# A helical minibinder against a Haladaptatus DUF7344 protein

The target was a DUF7344 domain-containing protein from Haladaptatus: MTSDELSKSSSTTRRDGDDQGTNRVSLNTLCDLLANAHRRHILLYLSERTRTTISREQLLDHLAEVSDGSHEDTHRRLAIQLQHVHLPKLADHGMLEYNETTHSISYNANSRVEKMLDVVRGVSSTKEK

The starting design was a minibinder of 63 residues: SEEEIIRRIFEVFREIFGEEEFRRFIRNNGESKLVGMFASNKDARREVRRYLGRLIDEILREA

Predicted starting complex, target first:
């Protein structure tokens, strides 16, 4: 029994650096996440509300507003994409936690992502000129 | 301008990830992927593509 416990001691050597945590986001991964306009808007919206649990419906309403929100067909497509593409992809990379039962979303702050979002946010302000 | 915006973003990319990873990122993604990222304004797509092509050539030639 002790030998089995020692063989499981290799879990004690924990390879924190091996996991693809939010602090380890590569440039390729970050670009892939930010390549889609909806995902950029999702992350910007959540980054302003880091201490608040957001509902999927709140997020969907926001996306509809910033995308153009012109047609009900567009809103329904956004809902499908948000549920089946964007939220799963962002959650898989550790950007957020999504509770599929309650439709609750919690943002996971990441320094690299935040720095990029500041640039994206600043670019929007500069374009105002 | 879109060009100025992209330039500043790339400066931050270099700062965060370093020059070598930035150059690999440019090589690996090419202009079509980068255009998709930055030209979310569909009207600007053509100009962003033109600028990115020139920028990519400049970065790769600088080596």
């Amino acid at each position: 029994m002790t030998s089995d416990e020692l063989s499981k001691s290799s879990s004690t050597t924990r390879r924190d650096g091996d996991d693809q945590g939010t602090n380890r986001v590569s440039l390729n991964t970050l670009c892939d996440l930010l390549a889609n306009a909806h995902r950029r808007h999702i992350l910007l919206y959540l980054s302003e509300r880091t201490r608040t649990t957001i509902s999927r419906e709140q997020l969907l309403d926001h996306l509809a507003e910033v995308s153009d929100g012109s047609h009900e067909d567009t809103h329904r497509r956004l809902a499908i994409q948000l549920q089946h593409v964007h939220l799963p992809k962002l959650a898989d990379h550790g950007m957020l936690e999504y509770n599929e039962t309650t439709h609750s979303i919690s943002y996971n702050a990441n320094s690299r992502v935040e720095k990029m979002l500041d640039v994206v946010r600043g670019v929007s302000s500069t374009k105002e000129k | 301008s879109e060009e100025e915006i992209i330039r500043r973003i790339f400066e931050v990319f270099r700062e965060i990830f370093g020059e070598e990873e930035f150059r690999r990122f440019i090589r690996n993604n090419g202009e079509s992927k980068l255009v998709g990222m930055f030209a979310s304004n569909k009207d600007a797509r053509r100009e962003v593509r033109r600028y990115l092509g020139r920028l990519i050539d400049e970065i790769l030639r600088e080596a």

The site was largely helical and drew on two stretches of the target, V25 to R40 and R112 to V123. The target's L27, L30, C31, L34, A35, M116, V119, V120 and V123 offered nonpolar surface, while its S26, N28, D32, R40, R112 and K115 supplied polar and charged groups. Every structure and binding effect described here was computed rather than measured.

## The binder's second helix and its neighbours

In round 1, binding after E21D/L34K was predicted to be weaker. Both mutations lay in the binder's second helix, where one shortened an acidic side chain and the other replaced a hydrophobic one with a charge. Neither the starting design nor the variant could be placed reliably on the target, so contacts offered no explanation. The starting sequence remained the working design.

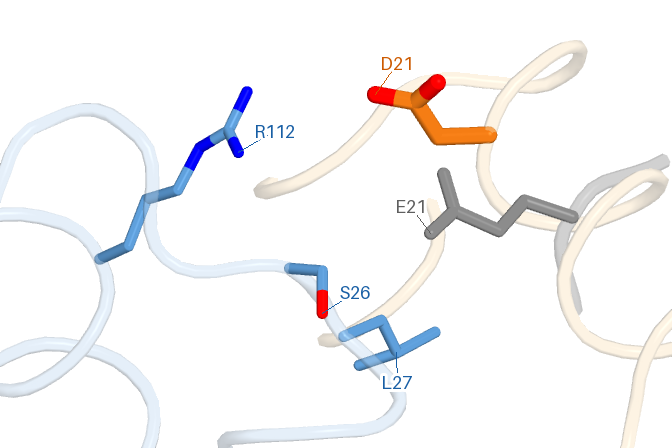
E21D beside target S26, L27 and R112, with the old side chain in gray, the new one in orange and target residues in blue. Each close-up shows one of several predicted models, with close polar atoms joined by dashes; the text follows the consensus of the predictions, so the two can differ.

For round 2, the model indicated that E21D/F22H/M37F weakened the interface. Alongside the shorter acid, the second helix received a more polar ring at position 22 and a rigid aromatic group at 37. The binding geometry stayed uncertain, and the loss could not be assigned to any single mutation.

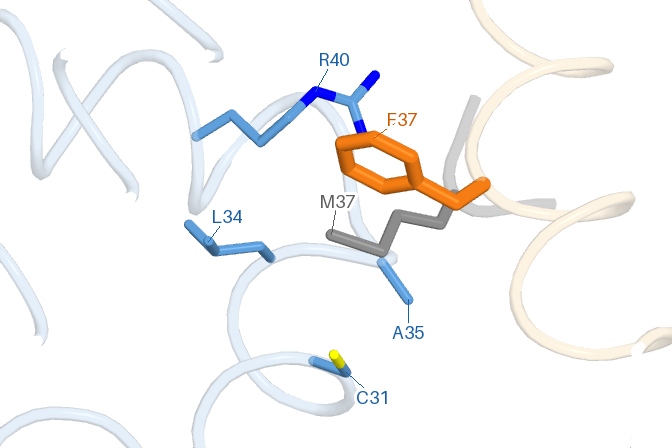
M37F with target C31, L34, A35 and R40.

The expectation from modelling in round 3 was that L34Y/M37K weakened binding. Two nonpolar side chains of the second helix became a bulky tyrosine and a charged lysine. This may have spoiled a hydrophobic surface, although there was no dependable pose in which to check.

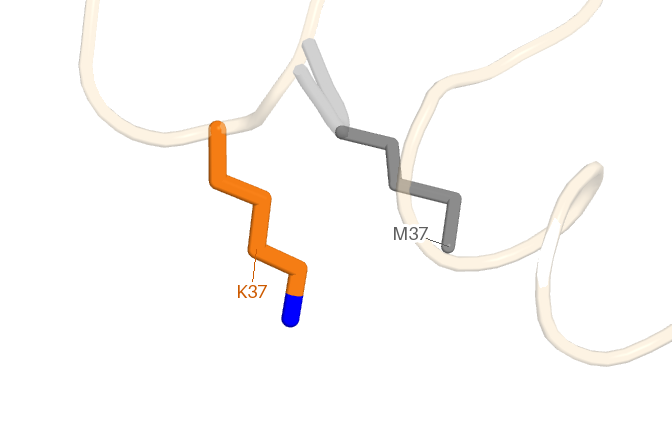
M37K, with the old binder laid onto the new pose and no target residue near enough to draw.

Round 4 assessed F25L, and the computed verdict was detrimental. Leucine kept this second-helix position hydrophobic but gave up the broad face of the ring. With the complex still poorly defined, the result only suggested that size or shape mattered here.

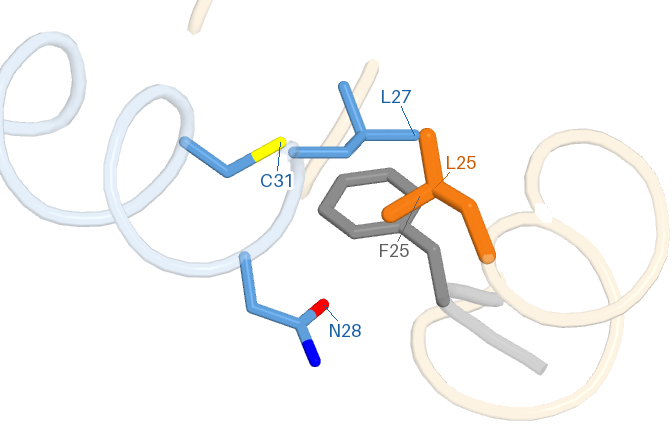
F25L near target L27, N28 and C31.

When introduced in round 5, F17M/E21L/G36D impaired predicted binding. The binder's first helix lost an aromatic ring, while its second lost a charge at position 21 and acquired one in place of a glycine. No clear binding mode emerged to separate these effects.

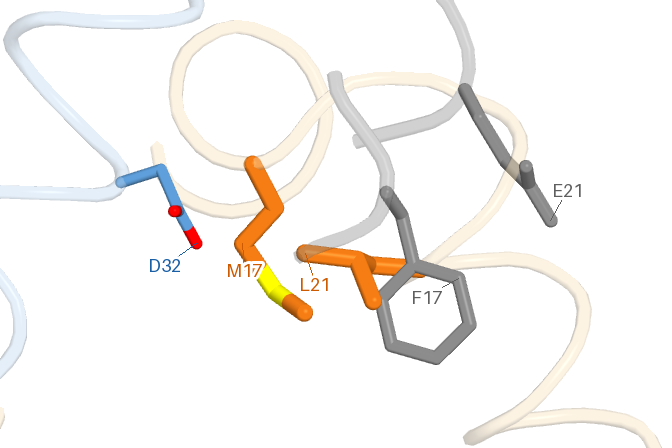
F17M/E21L with target D32, the old binder laid onto the new pose.

In round 6, put simply, E21M/N41E made the modelled binder stick less tightly. It removed an acid from the second helix and added one to the following loop. Again the placement was too uncertain to reveal a cause, and the starting sequence was retained.

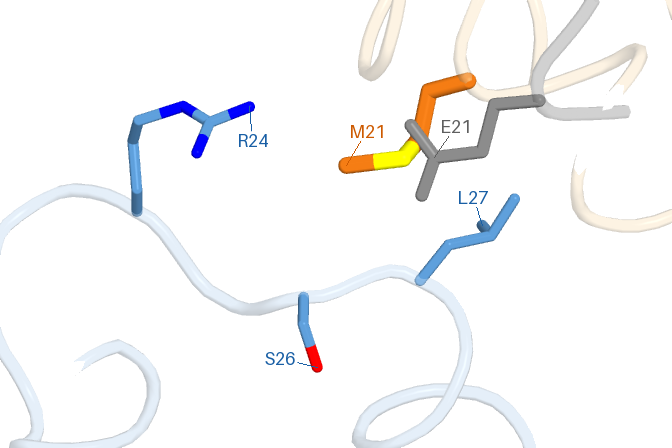
E21M alongside target R24, S26 and L27.

Binding after E2L/M37I, in round 7, was predicted to be stronger. The binder now took up a well-defined position, with I37 of its second helix resting against target C31 and L34. Its L2, in the first helix, made no consistent contact. A compact, branched isoleucine plausibly suited this nonpolar patch better than a flexible methionine, but neither mutation was tested alone. Both entered the working design.

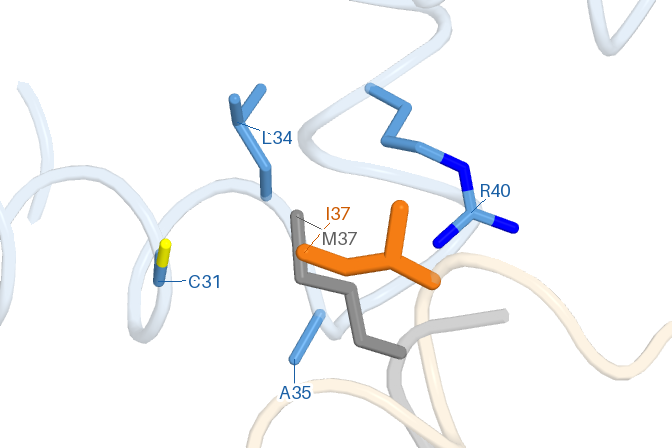
M37I with target C31, L34, A35 and R40.

## Around target L27, N28 and C31

In round 8, the model reported that F25G weakened the interface. The ring of binder F25 had lain across target L27, N28 and C31, whereas glycine only grazed the first two. Binder E21 also lost its packing against target L27. The missing ring probably left this patch poorly covered, and glycine may have loosened the helix as well. F25 was kept.

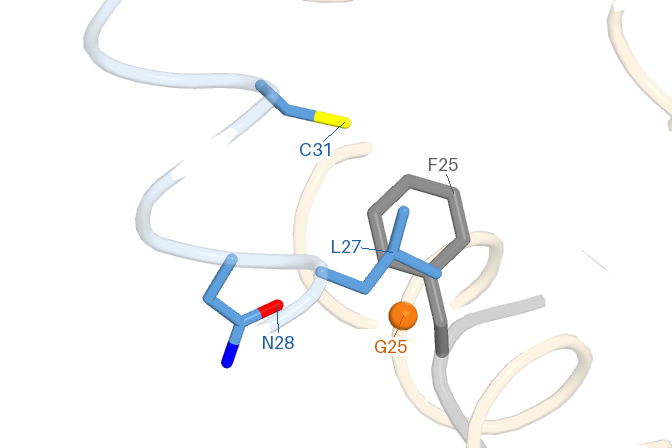
F25G opposite target L27, N28 and C31.

The prediction for round 9 was that F25D/N29Y weakened binding. It removed both the binder's F25 ring and the N29 amide, which had formed a hydrogen bond to target N28. The variant had no reliable pose and was set aside. Aspartate seemed a poor partner for target L27 and C31, though the tyrosine could also have contributed.

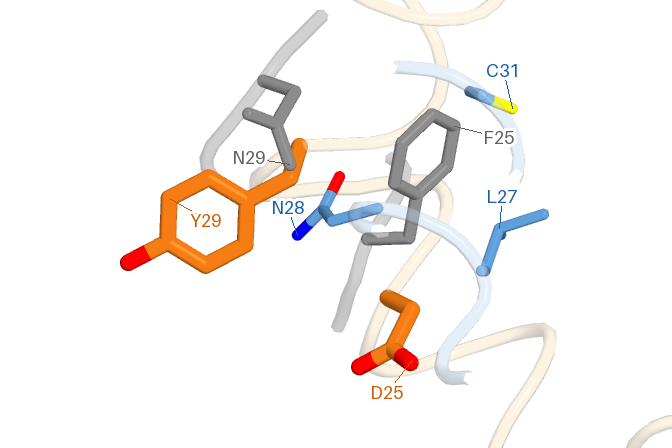
F25D/N29Y with target L27, N28 and C31.

Round 10 evaluated I16F/E21Q/L34M, which the calculation judged detrimental. Binder I16 had leaned on target R112 and K115, and binder E21 had packed against target L27 while hydrogen bonding to its backbone. The binder's own L34 had only brushed target C31. A bulkier residue at 16 or a neutral acceptor at 21 might have disturbed this arrangement, but the variant could not be positioned with confidence, and it was dropped.

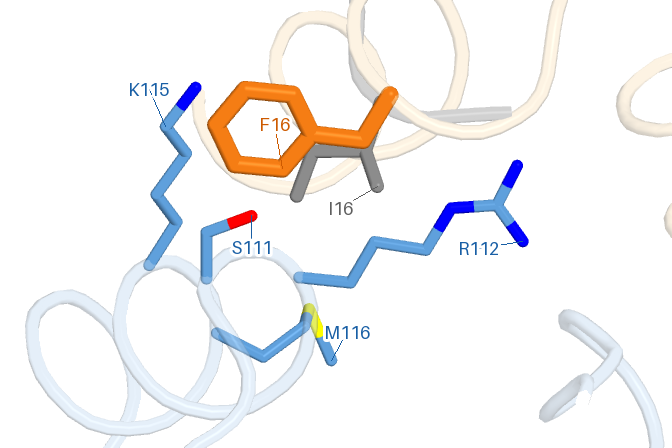
I16F with target S111, R112, K115 and M116, the variant laid onto the earlier design's pose.

Introduced on its own in round 11, K33L improved predicted binding. The lysine, in the second helix, had made only glancing contact with target N28, C31, D32 and A35. Leucine settled against target C31 and D32, and binder I5 gained a contact with target T126. Despite the nearby acid, the lysine had shown no salt bridge, so exchanging its charge for closer packing probably cost little. K33L joined the working design.

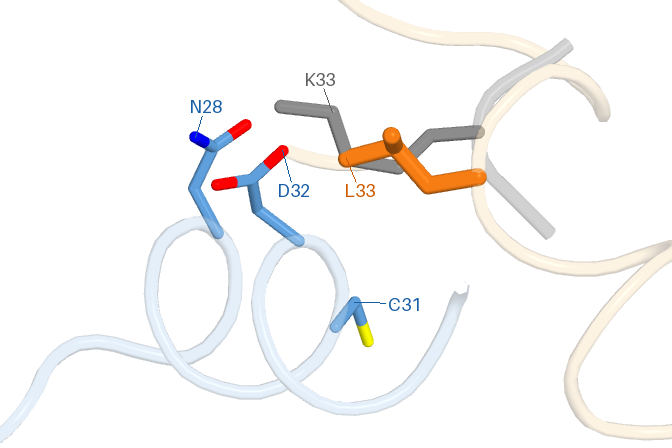
K33L beside target N28, C31 and D32.

## The edge near target A35 and R40

In plain terms, E3R/G36P in round 12 made the binder stick far less tightly in the model. Binder E3 had no lasting contact with the target, but the backbone of binder G36 had hydrogen bonded to target R40. Proline restricts the backbone and lacks an amide hydrogen, so it may have distorted this part of the second helix, although the charge reversal at position 3 could not be excluded as a cause. The variant lacked a dependable pose and was discarded.

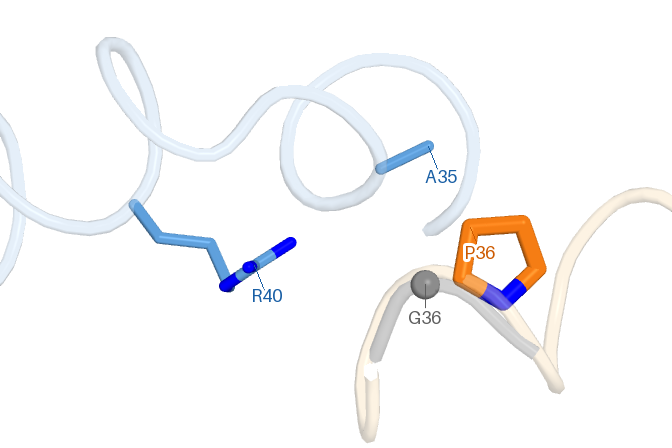
G36P near target A35 and R40.

In round 13, computed binding after F17N/F25I/I37W was far weaker. Three packing residues changed together: binder F17 had touched target S26, L27, L30 and R112, binder F25 had covered target L27, N28 and C31, and binder I37 had met target C31 and L34. No trustworthy pose remained. Losing two rings probably removed useful surface, while tryptophan may have been too large for its patch. None of the mutations was kept.

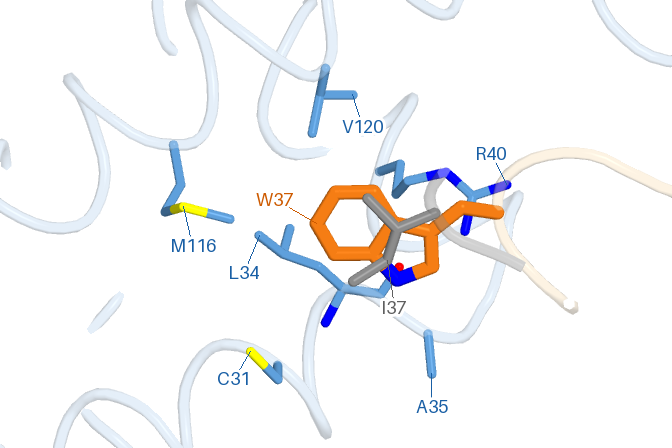
I37W with target C31, L34, A35, R40, M116 and V120.

## The first helix and target R112 to V123

According to the model, I5L/I16A greatly weakened the interface in round 14. Binder I16 had packed against target R112 and K115 and made a backbone hydrogen bond to that arginine; alanine kept only the lysine contact. Binder position 5 shifted from target T126 to V123. A new salt bridge between binder E21 and target R112 did not make up the loss. The long hydrocarbon stems of arginine and lysine may have needed a larger partner than alanine, but I5L could have shared the blame. The working design stood.

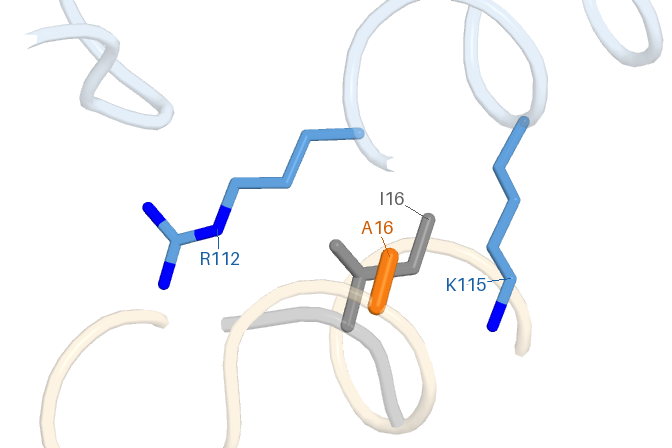
I16A facing target R112 and K115.

For round 15, the computed expectation was that F13N/I16M weakened binding severely. Binder F13 had reached target L27, C31 and M116, whereas asparagine reached only the leucine. Methionine preserved the contacts of binder I16. Elsewhere, binder E21 stopped packing against target L27, binder I5 moved from target T126 to V123, and binder I9 gained target M116. The contacts pointed toward the short asparagine without isolating it, and the pair was not retained.

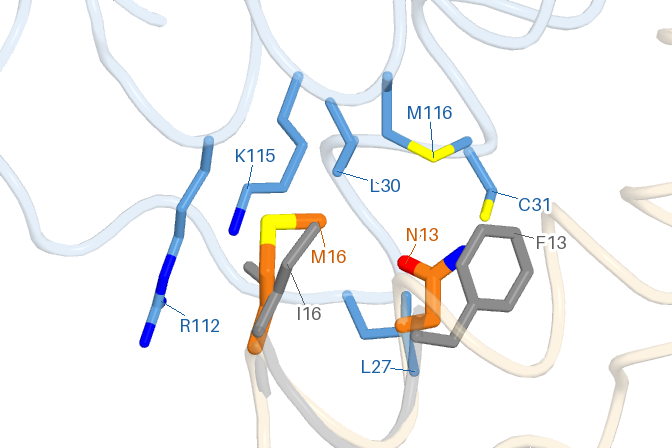
F13N/I16M among target L27, L30, C31, R112, K115 and M116.

## Target N28 and the surface from L27 to V119

Round 16 tested N29Y alone, and the predicted verdict was strongly detrimental. The mutation removed the amide that had hydrogen bonded to target N28, and the binder no longer adopted a clear position. Tyrosine can also form hydrogen bonds, but its hydroxyl sits much farther from the backbone, so it probably could not reproduce that geometry. Binder N29 stayed.

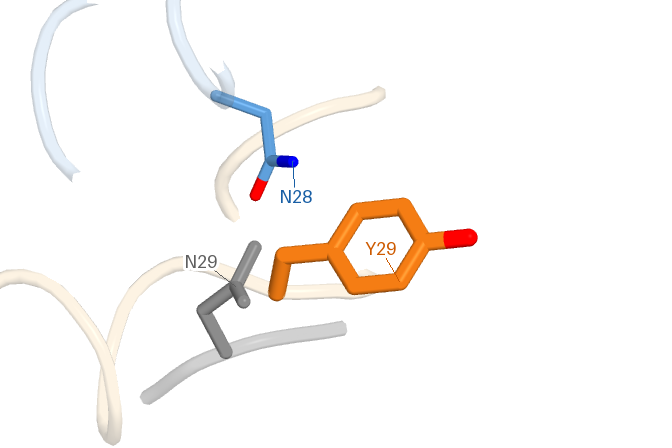
N29Y next to target N28.

When introduced in round 17, I9M/F13Q/D43Y greatly improved predicted binding. Binder M9 kept the isoleucine's contact with target V119 and added target M116. Binder Q13 held on to target L27 and M116 but gave up target C31, while Y43, in a binder loop, had no persistent contact, like the aspartate before it. Binder V12 gained target K115 and M116, binder I5 moved from target T126 to V123, and binder F17 lost target L30.

Methionine's reach may have helped seat the first helix, and glutamine, a carbon longer than asparagine, spanned a surface that the shorter amide had not. No variant separated the three mutations, so they shared the credit and were all carried forward.

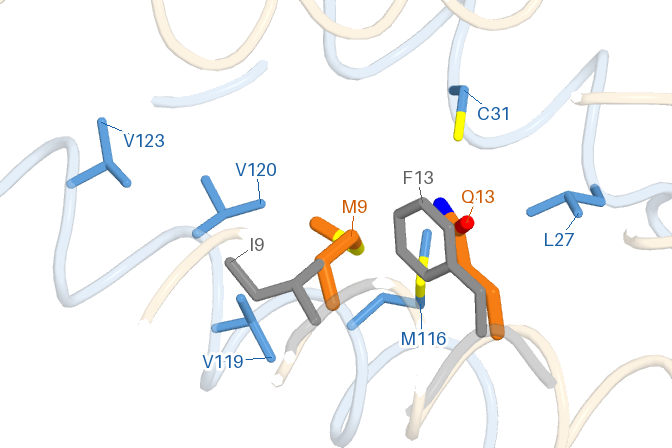
I9M/F13Q with target L27, C31, M116, V119, V120 and V123.

## The interface as a whole

The best design carried E2L/I9M/F13Q/K33L/M37I/D43Y. It had a confidently modelled interface and was predicted to bind far better than the starting design.

Its sequence was: SLEEIIRRMFEVQREIFGEEEFRRFIRNNGESLLVGIFASNKYARREVRRYLGRLIDEILREA

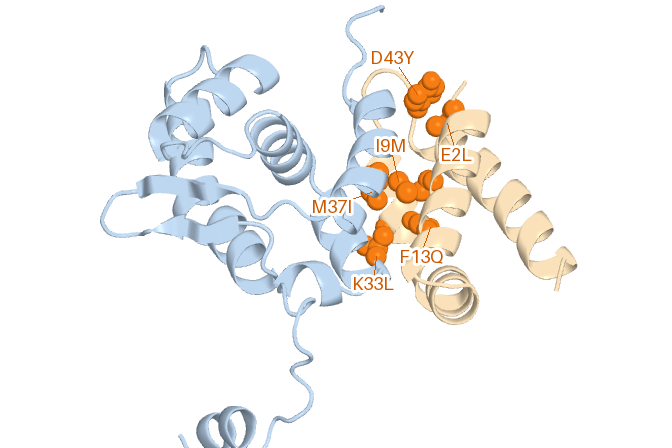
The whole final complex, with the target in pale blue, the binder in pale orange and side chains that differ from the start as orange spheres.

The predictions favored two binder helices presenting a mostly nonpolar face. On the first, aliphatic or methionine side chains at 5, 9, 12 and 16 followed the target from V123 to R112, and binder F17 lay against target S26, L27 and R112. Binder position 13 accommodated phenylalanine or, alongside other mutations, glutamine, both long enough to touch target L27 and M116.

On the second helix, the best-supported preferences were phenylalanine at 25, asparagine at 29 and leucine over lysine at 33, each backed by a single mutation. Binder I37 covered target C31, L34 and A35, and binder F38 met target V123. Hydrogen bonds joined binder E21 to the backbone of target L27, binder N29 to target N28, and the backbone of binder G36 to target R40.

The predictions disfavored giving up the ring at binder position 25 or placing tyrosine at 29. Less certainly, because the mutations came in groups, they also argued against asparagine at 13, replacement of I16, F17 or E21, proline at 36, and an aromatic residue or lysine at 37.